The target is a Paenibacillus protein containing a translation elongation factor EFTu/EF1A C-terminal domain.

Target sequence: MLEILAEINLLEETDGGMKRDGCSGMMPSFRVNDELIMCEILAADDQHQVFHRGKTYLVTIHLPYGEIFSDIIVPNYTFELNYGSRTVGKGTVINITQSKEKPK

Starting antibody Fv, with heavy (HC) and light (LC) chains each numbered sequentially: VH: EVQLVQSGAEVKKPGESLKISCKGSGYDVDESAIGWVRQMPGKGLEWMGLIDLGDSLIEYSPSFQGQVTISADKSITTAYLQWSSLKASDTAMYYCARMDLFGRSAYDSWGQGTLVTVSS VL: DIVMTQTPLSSPVTLGQPASISCRSSQSFLYSNGRYKVSWLQQRPGQPPRLLIYEASNRFSGVPDRFSGSGAGTDFTLKISRVEAEDVGVYYCMQLSEFPYTFGGGTKVEIK

Structure prediction before any mutation:
Amino acid sequence: MLEILAEINLLEETDGGMKRDGCSGMMPSFRVNDELIMCEILAADDQHQVFHRGKTYLVTIHLPYGEIFSDIIVPNYTFELNYGSRTVGKGTVINITQSKEKPK
Amino acid sequence: EVQLVQSGAEVKKPGESLKISCKGSGYDVDESAIGWVRQMPGKGLEWMGLIDLGDSLIEYSPSFQGQVTISADKSITTAYLQWSSLKASDTAMYYCARMDLFGRSAYDSWGQGTLVTVSS
Amino acid sequence: DIVMTQTPLSSPVTLGQPASISCRSSQSFLYSNGRYKVSWLQQRPGQPPRLLIYEASNRFSGVPDRFSGSGAGTDFTLKISRVEAEDVGVYYCMQLSEFPYTFGGGTKVEIK
């Protein structure tokens, strides 16, 4: 499990983004290299529960299997967010806030 | 309205294969995952695993890895739970439940359950 | 695996009286932002489970306000302020913080 602090920007609908604004707790897929892995995105503070498309937000991202890619997911790493095959956002890693290797 | 409709009750013998289904409606396939939960007779709930319907990522509980196969056909909004060789200990109620990947509540909609009975 | 331990196993309650159900996790799973991924489910006799509470304290849509959740760290509580006949069933806590997701053993609420 990996937890990161990041900035994200959800794409405008006209750029292929979602039909609605995002929210704290959304679970898109996190792209690392050519793979998609599970994630959960939480607002970094209680005042920004809605992620308006086209704006940049400070977030915490929880990646249950992110530690497998801990040599890639480092500060300044840029990534895409997906629902299925559709890219809905992008972001940049600011810092690693937790790293926990699962047994086995 | 979100609905999950599971396939009907099954009576099987040990060693037979089985595939049960969970058909969903009223939600966006790309924004949902389906979890499977076992309830043995008179027992509590056990999480078996989930499948993200959008990208087909699958997570198994270690207790069920290699024992069952979770899959989906997103063109008909259906998730599956499958055994290649049933055991008597597989006798249980099996529920599917939807996780809204866009929201904060998890397993907020449940199927009616599929009773699987495995006996000789 | 995170073990979720529920107490009591059975809670016979007089109609209109409160009930309190406890759930303890084997380890802390606090997110950096103070959110706890603990849910409470109700299973009425012969029915599938139903979501009551998510993220420890948030009541799901359509759930009566007599149900409340609280807790932090490893200790979580579901309270029913005034038990009604329709509240009979088995209640489960569930953690959704780490795979595998795990349930508590269940608490049977019944009218005495």
């Amino acid at each position: 499990m990996l937890e990161i602090l990041a900035e994200i920007n959800l794409l405008e609908e006209t750029d292929g983004g979602m039909k609605r604004d995002g929210c704290s707790g959304m679970m898109p897929s996190f792209r690392v290299n050519d793979e998609l892995i599970m994630c959960e995105i939480l607002a970094a503070d209680d005042q920004h529960q809605v992620f308006h498309r086209g704006k940049t937000y400070l977030v915490t991202i929880h990646l249950p299997y992110g530690e497998i890619f801990s040599d890639i997911i480092v500060p300044n790493y840029t990534f895409e967010l997906n629902y299925g095959s559709r890219t809905v956002g992008k972001g940049t890693v600011i810092n690693i806030t937790q790293s926990k290797e699962k047994p086995k | 309205e979100v609905q999950l409709v599971q396939s009907g009750a099954e009576v099987k013998k040990p060693g037979e294969s089985l595939k049960i289904s969970c058909k969903g409606s009223g939600y966006d396939v790309d924004e949902s995952a389906i979890g499977w939960v076992r309830q043995m007779p008179g027992k509590g709930l056990e999480w078996m695993g989930l499948i993200d319907l959008g990208d087909s990522l699958i997570e198994y509980s270690p207790s069920f890895q290699g024992q069952v196969t979770i899959s989906a056909d997103k063109s008909i909004t259906t998730a599956y739970l499958q055994w290649s060789s049933l055991k008597a200990s597989d006798t249980a109620m099996y529920y599917c439940a939807r996780m809204d990947l866009f929201g904060r509540s998890a397993y907020d909609s449940w199927g009616q359950g599929t009773l699987v009975t495995v006996s000789s | 695996d995170i073990v979720m331990t529920q107490t009591p196993l059975s809670s016979p309650v007089t109609l209109g009286q409160p009930a309190s159900i406890s759930c303890r996790s084997s380890q802390s799973f606090l997110y950096s932002n103070g959110r706890y991924k603990v849910s409470w489910l109700q299973q009425r006799p012969g029915q599938p489970p139903r979501l009551l509470i998510y993220e420890a304290s948030n009541r799901f849509s359509g759930v009566p306000d007599r149900f409340s959740g609280s807790g932090a760290g490893t200790d979580f509580t579901l309270k029913i302020s005034r038990v009604e006949a329709e509240d009979v069933g088995v209640y489960y806590c569930m953690q959704l913080s780490e795979f595998p997701y795990t349930f508590g053993g269940g608490t049977k609420v019944e009218i005495k």

All structures and binding outcomes here are computed predictions, not measurements.

Does LC F99Y, in CDR-L3, help or harm binding?

Result: Neither, really, in the prediction. The phenylalanine rests against target M38, P64 and Y65 and makes a backbone hydrogen bond to target K102. Tyrosine keeps only M38 and P64, and HC R104 leaves target S24. These losses appear to cost little. The starting design remains the template, the best design so far, on which the next mutant is built.

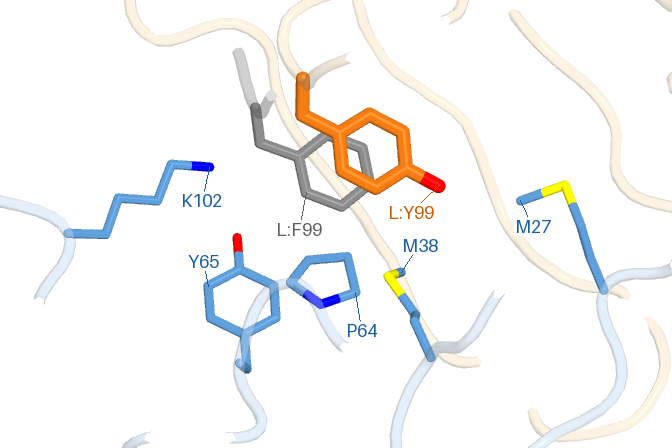
LC F99Y is shown with the old side chain in gray, the new one in orange, and target residues including M38, P64 and Y65 in blue. Dashes in these pictures mark polar contacts in a single prediction; the text follows the consensus of the predictions, so the two can differ.

Suppose someone swaps in HC L101V, in CDR-H3. Is that an upgrade?

Result: No, a large predicted downgrade. The leucine lies against target M27, pairs with it through a backbone-to-backbone hydrogen bond, and makes another backbone hydrogen bond to target Y83. With valine, the antibody cannot be placed confidently on the target. Leucine's shape may be what seats the backbone for those bonds.

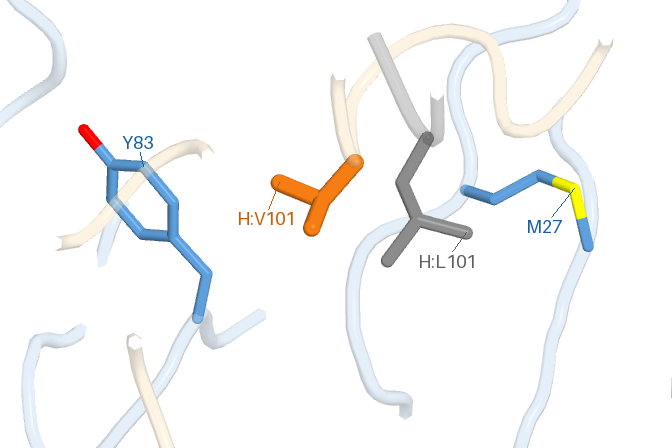
HC L101V is shown with target M27 and Y83.

Does HC S105P, in CDR-H3, weaken the interaction?

Result: No, the modelled interaction tightens. Serine has no consistent target partner, whereas proline nestles against target G25. HC F102 also gains target D21, while HC R104 loses target S24. Proline's compact ring plausibly suits the exposed backbone of a glycine and may steady the loop. This mutant becomes the template.

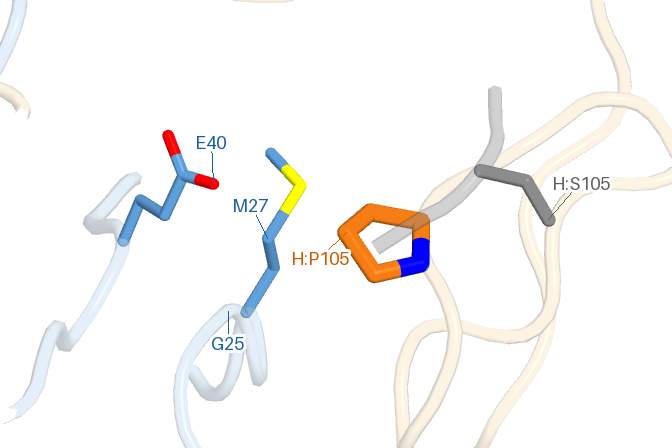
HC S105P is shown with target G25, M27 and E40.

Is LC K37Q, in CDR-L1, a help or a harm to binding?

Result: A harm, as computed. Lysine forms a salt bridge with target E40, but neutral glutamine only grazes E40 and L42. HC F102 also loses target D21. A positive charge seems valuable opposite this glutamate, and the lysine stays.

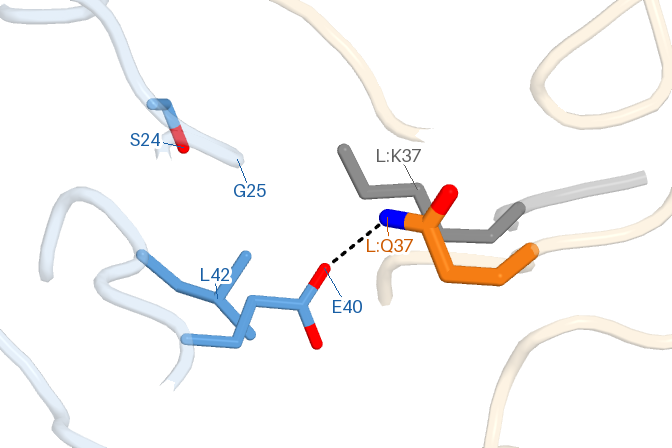
LC K37Q is shown with target E40 and L42.

Would swapping in HC P105L be an upgrade?

Result: No, a downgrade in predicted binding. This CDR-H3 position trades proline's contact with target G25 for leucine's with target M27. Leucine against methionine is a reasonable hydrophobic pairing, so the decline suggests that proline's fit or backbone constraint matters more. The template keeps proline.

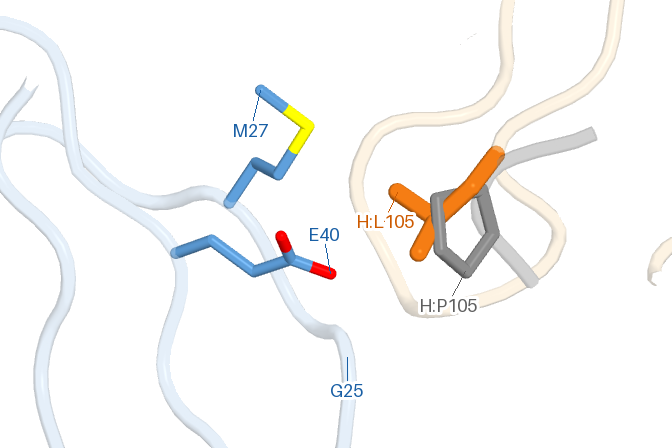
HC P105L is shown with target G25 and M27.

Does HC L101Q loosen the antibody's hold on the target?

Result: Yes, the predicted hold is far weaker. Leucine's contacts with target M27 and Y83 give way to a complex with no reliable arrangement. Glutamine's polar, flexible side chain is probably a poor substitute against methionine.

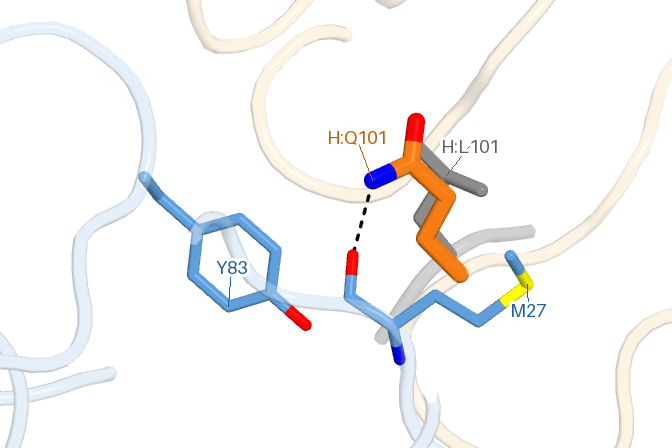
HC L101Q is shown beside target M27 and Y83.

Does HC L101Y help or harm?

Result: It greatly harms predicted binding. Tyrosine offers a broad ring where leucine meets target M27 and Y83, yet no trustworthy binding position emerges. Extra bulk apparently cannot replace leucine's fit, and the template is unchanged.

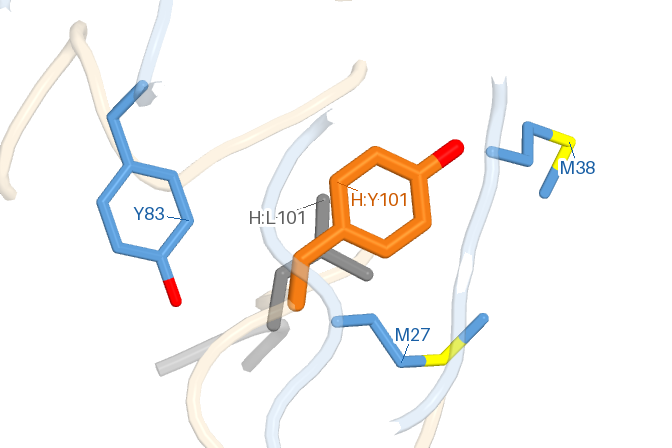
HC L101Y is shown with target M27, M38 and Y83.

Suppose CDR-L1 receives LC R35H. Is that an upgrade for binding?

Result: Yes, a predicted upgrade. In the template, arginine hydrogen-bonds to target S24 and Q49. Histidine instead sits against target L42 and Q47 and hydrogen-bonds to the backbone of target A43. A compact ring that both packs and bonds may suit this patch better than a long, mobile chain. The mutation joins HC S105P in the template.

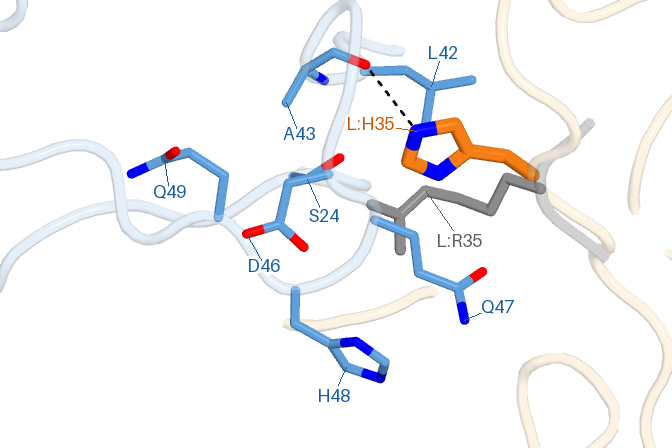
LC R35H is shown with target S24, L42, A43, Q47 and Q49.

On this updated template, does LC F99Y weaken the interaction?

Result: Yes, it sharply weakens the computed interaction. Phenylalanine touches target M38 and P64, while tyrosine retains only M38. LC K37 stops packing against target E40, although HC P105 gains target M27. The same mutation is about neutral on the starting design, where it keeps P64, so tolerance for the hydroxyl seems to depend on the surrounding interface. Phenylalanine stays.

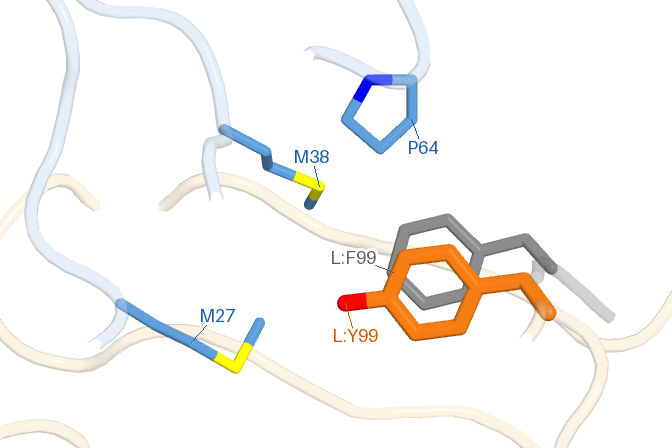
LC F99Y is shown with target M27, M38 and P64.

Does HC L101I help binding or hurt it?

Result: It hurts predicted binding badly. Isoleucine matches leucine in size and hydrophobicity, but the complex becomes too uncertain to show the contacts with target M27 and Y83. Together with valine, glutamine and tyrosine, it points to a need for leucine's particular shape, including where it branches.

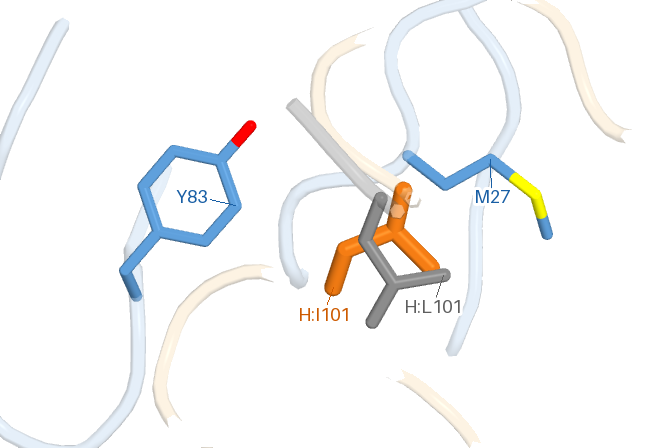
HC L101I is shown near target M27 and Y83.

Would HC F102E, in CDR-H3, be a step up?

Result: No, a large step down in modelled binding. Phenylalanine lies among target M18, R20, D21, G22, M26 and Y83. Glutamate could in principle pair with R20, but no dependable placement is found. The likely problem is putting a charge where a nonpolar ring covers methionines and a tyrosine.

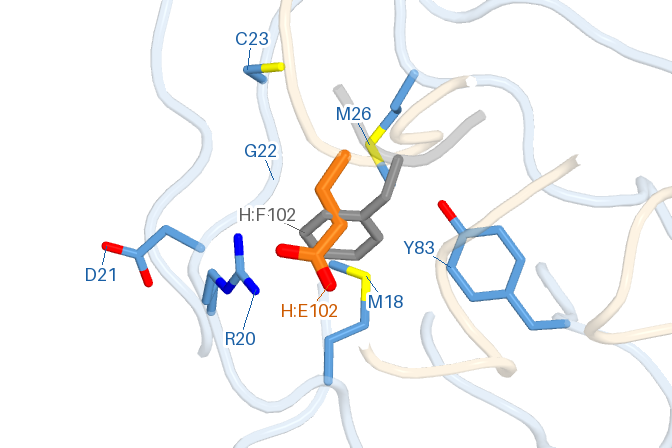
HC F102E is shown with target M18, R20, M26 and Y83.

Does HC G54K, in CDR-H2, weaken the interaction?

Result: Yes, severely, according to the prediction. Glycine only brushes target G84. Lysine contacts target P28 and S29 and hydrogen-bonds to S29 and the M27 backbone. Elsewhere, LC L30 gains target M1, but packing is lost between HC F102 and target G22 and between LC K37 and target E40. The contacts do not readily explain so large a drop; perhaps the loop needs glycine's flexibility or small size. The mutation is dropped.

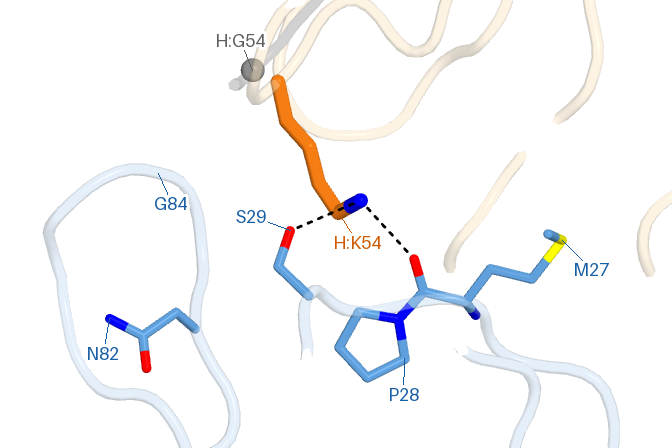
HC G54K is shown with target M27, P28, S29 and G84.

Is HC F102Y helpful or harmful?

Result: Harmful to predicted binding, though less so than glutamate. Tyrosine keeps target M18, R20 and Y83 but gives up D21, G22 and M26. HC E31 also loses target Y83, while LC L30 gains target M1. The ring seems to preserve part of the fit, with the added polar group disturbing the rest. The template keeps phenylalanine.

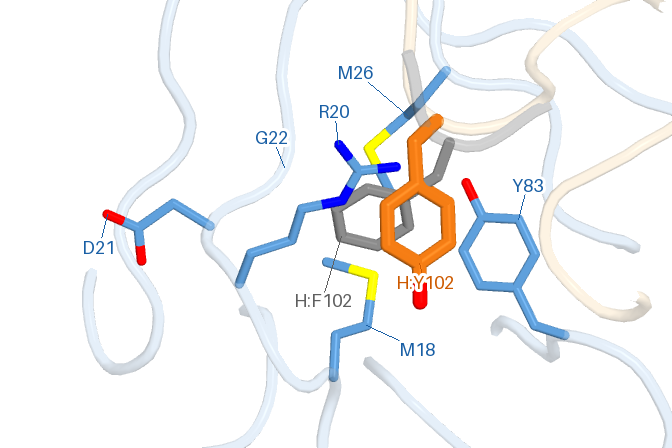
HC F102Y is shown with target M18, R20, D21, G22, M26 and Y83.

Suppose HC D52Y goes into CDR-H2. Is that an upgrade?

Result: Yes, an upgrade in computed binding. Aspartate scarcely reaches target S29, whereas tyrosine leans on target M38. HC D55 and HC L57 both gain target L36, and LC F99 regains its backbone hydrogen bond to target K102. The ring probably fills underused space beside a hydrophobic strand. This mutant becomes the template.

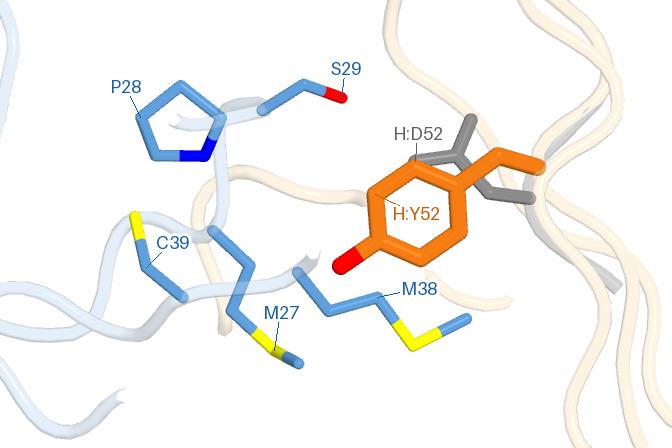
HC D52Y is shown with target S29 and M38.

Does HC L57F, also in CDR-H2, loosen the interaction?

Result: Yes, the predicted interaction is much weaker. Leucine spans target L36, I37 and M38, but phenylalanine meets only M38. HC D55 loses target L36, HC E59 loses target M38, and HC D100 loses its salt bridge with target R20, while HC R104 gains target S24. The larger, rigid ring may push its neighbours out of position. Leucine stays.

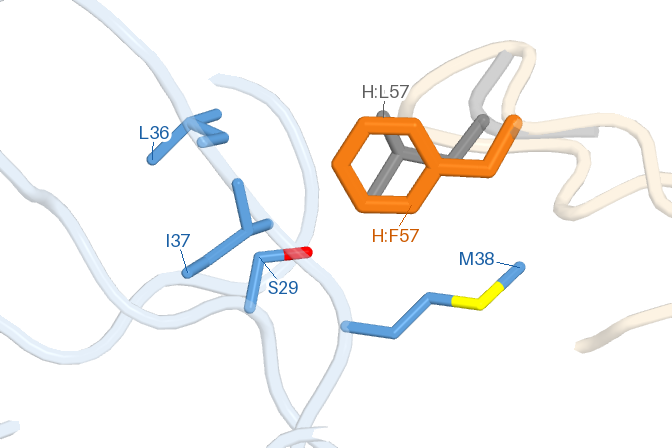
HC L57F is shown with target L36, I37 and M38.

Does HC L57E help or harm binding?

Result: It does great harm in the prediction. Glutamate keeps leucine's contacts with target L36, I37 and M38 and adds hydrogen bonds to target S29 and the I37 and M38 backbone. LC F99 loses its bond to target K102. Contacts alone do not explain the decline, but stripping water from a charge beside this hydrophobic strand may cost more than the new bonds repay.

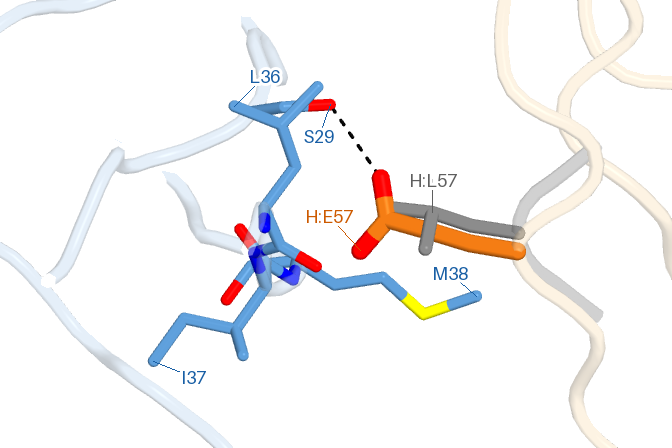
HC L57E is shown with target S29, L36, I37 and M38.

The best design overall carries HC D52Y, HC S105P and LC R35H. Its interface is modelled with confidence, and its predicted binding is far better than the starting design's.

Final sequence: VH: EVQLVQSGAEVKKPGESLKISCKGSGYDVDESAIGWVRQMPGKGLEWMGLIYLGDSLIEYSPSFQGQVTISADKSITTAYLQWSSLKASDTAMYYCARMDLFGRPAYDSWGQGTLVTVSS VL: DIVMTQTPLSSPVTLGQPASISCRSSQSFLYSNGHYKVSWLQQRPGQPPRLLIYEASNRFSGVPDRFSGSGAGTDFTLKISRVEAEDVGVYYCMQLSEFPYTFGGGTKVEIK

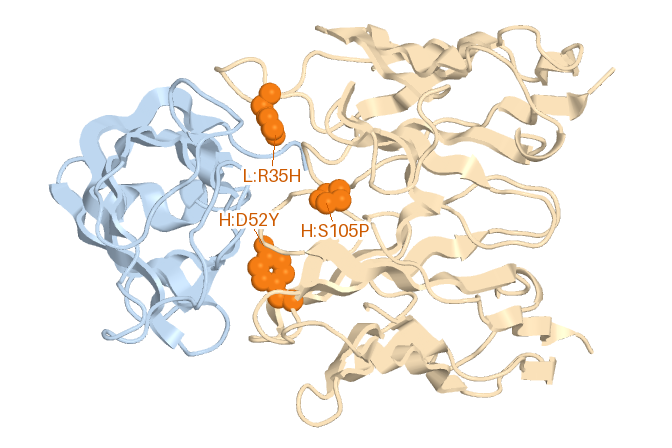
The whole final complex is shown with the target in pale blue, the antibody in pale orange, and side chains that differ from the start as orange spheres.

Against this target, the predictions favor closely fitted nonpolar side chains. CDR-H3 needs leucine at HC 101, against target M27, and phenylalanine at HC 102, against target M18, R20 and Y83. The target strand from L36 to M38 is best served by leucine at HC 57, with the rings of HC Y52 and LC F99 also meeting M38. Proline at HC 105 and histidine at LC 35 are favored too, although neither appears among the final model's main contacts, so their benefit may be partly indirect.

Around this core, the predictions favor a positive charge at LC 37, facing target E40. HC E31 and HC D100 form salt bridges with target R20, while LC Y31 and HC E59 hydrogen-bond to target E40 and Y65 respectively, though no mutant tests those antibody positions.

The changes to avoid are replacing HC L101, even with a close relative, placing lysine at HC 54 or glutamate at HC 57 or HC 102, enlarging HC L57 to phenylalanine, and adding a hydroxyl to HC F102 or LC F99. In these predictions, extra hydrogen bonds do not make up for a side chain whose shape or charge is ill suited to its site.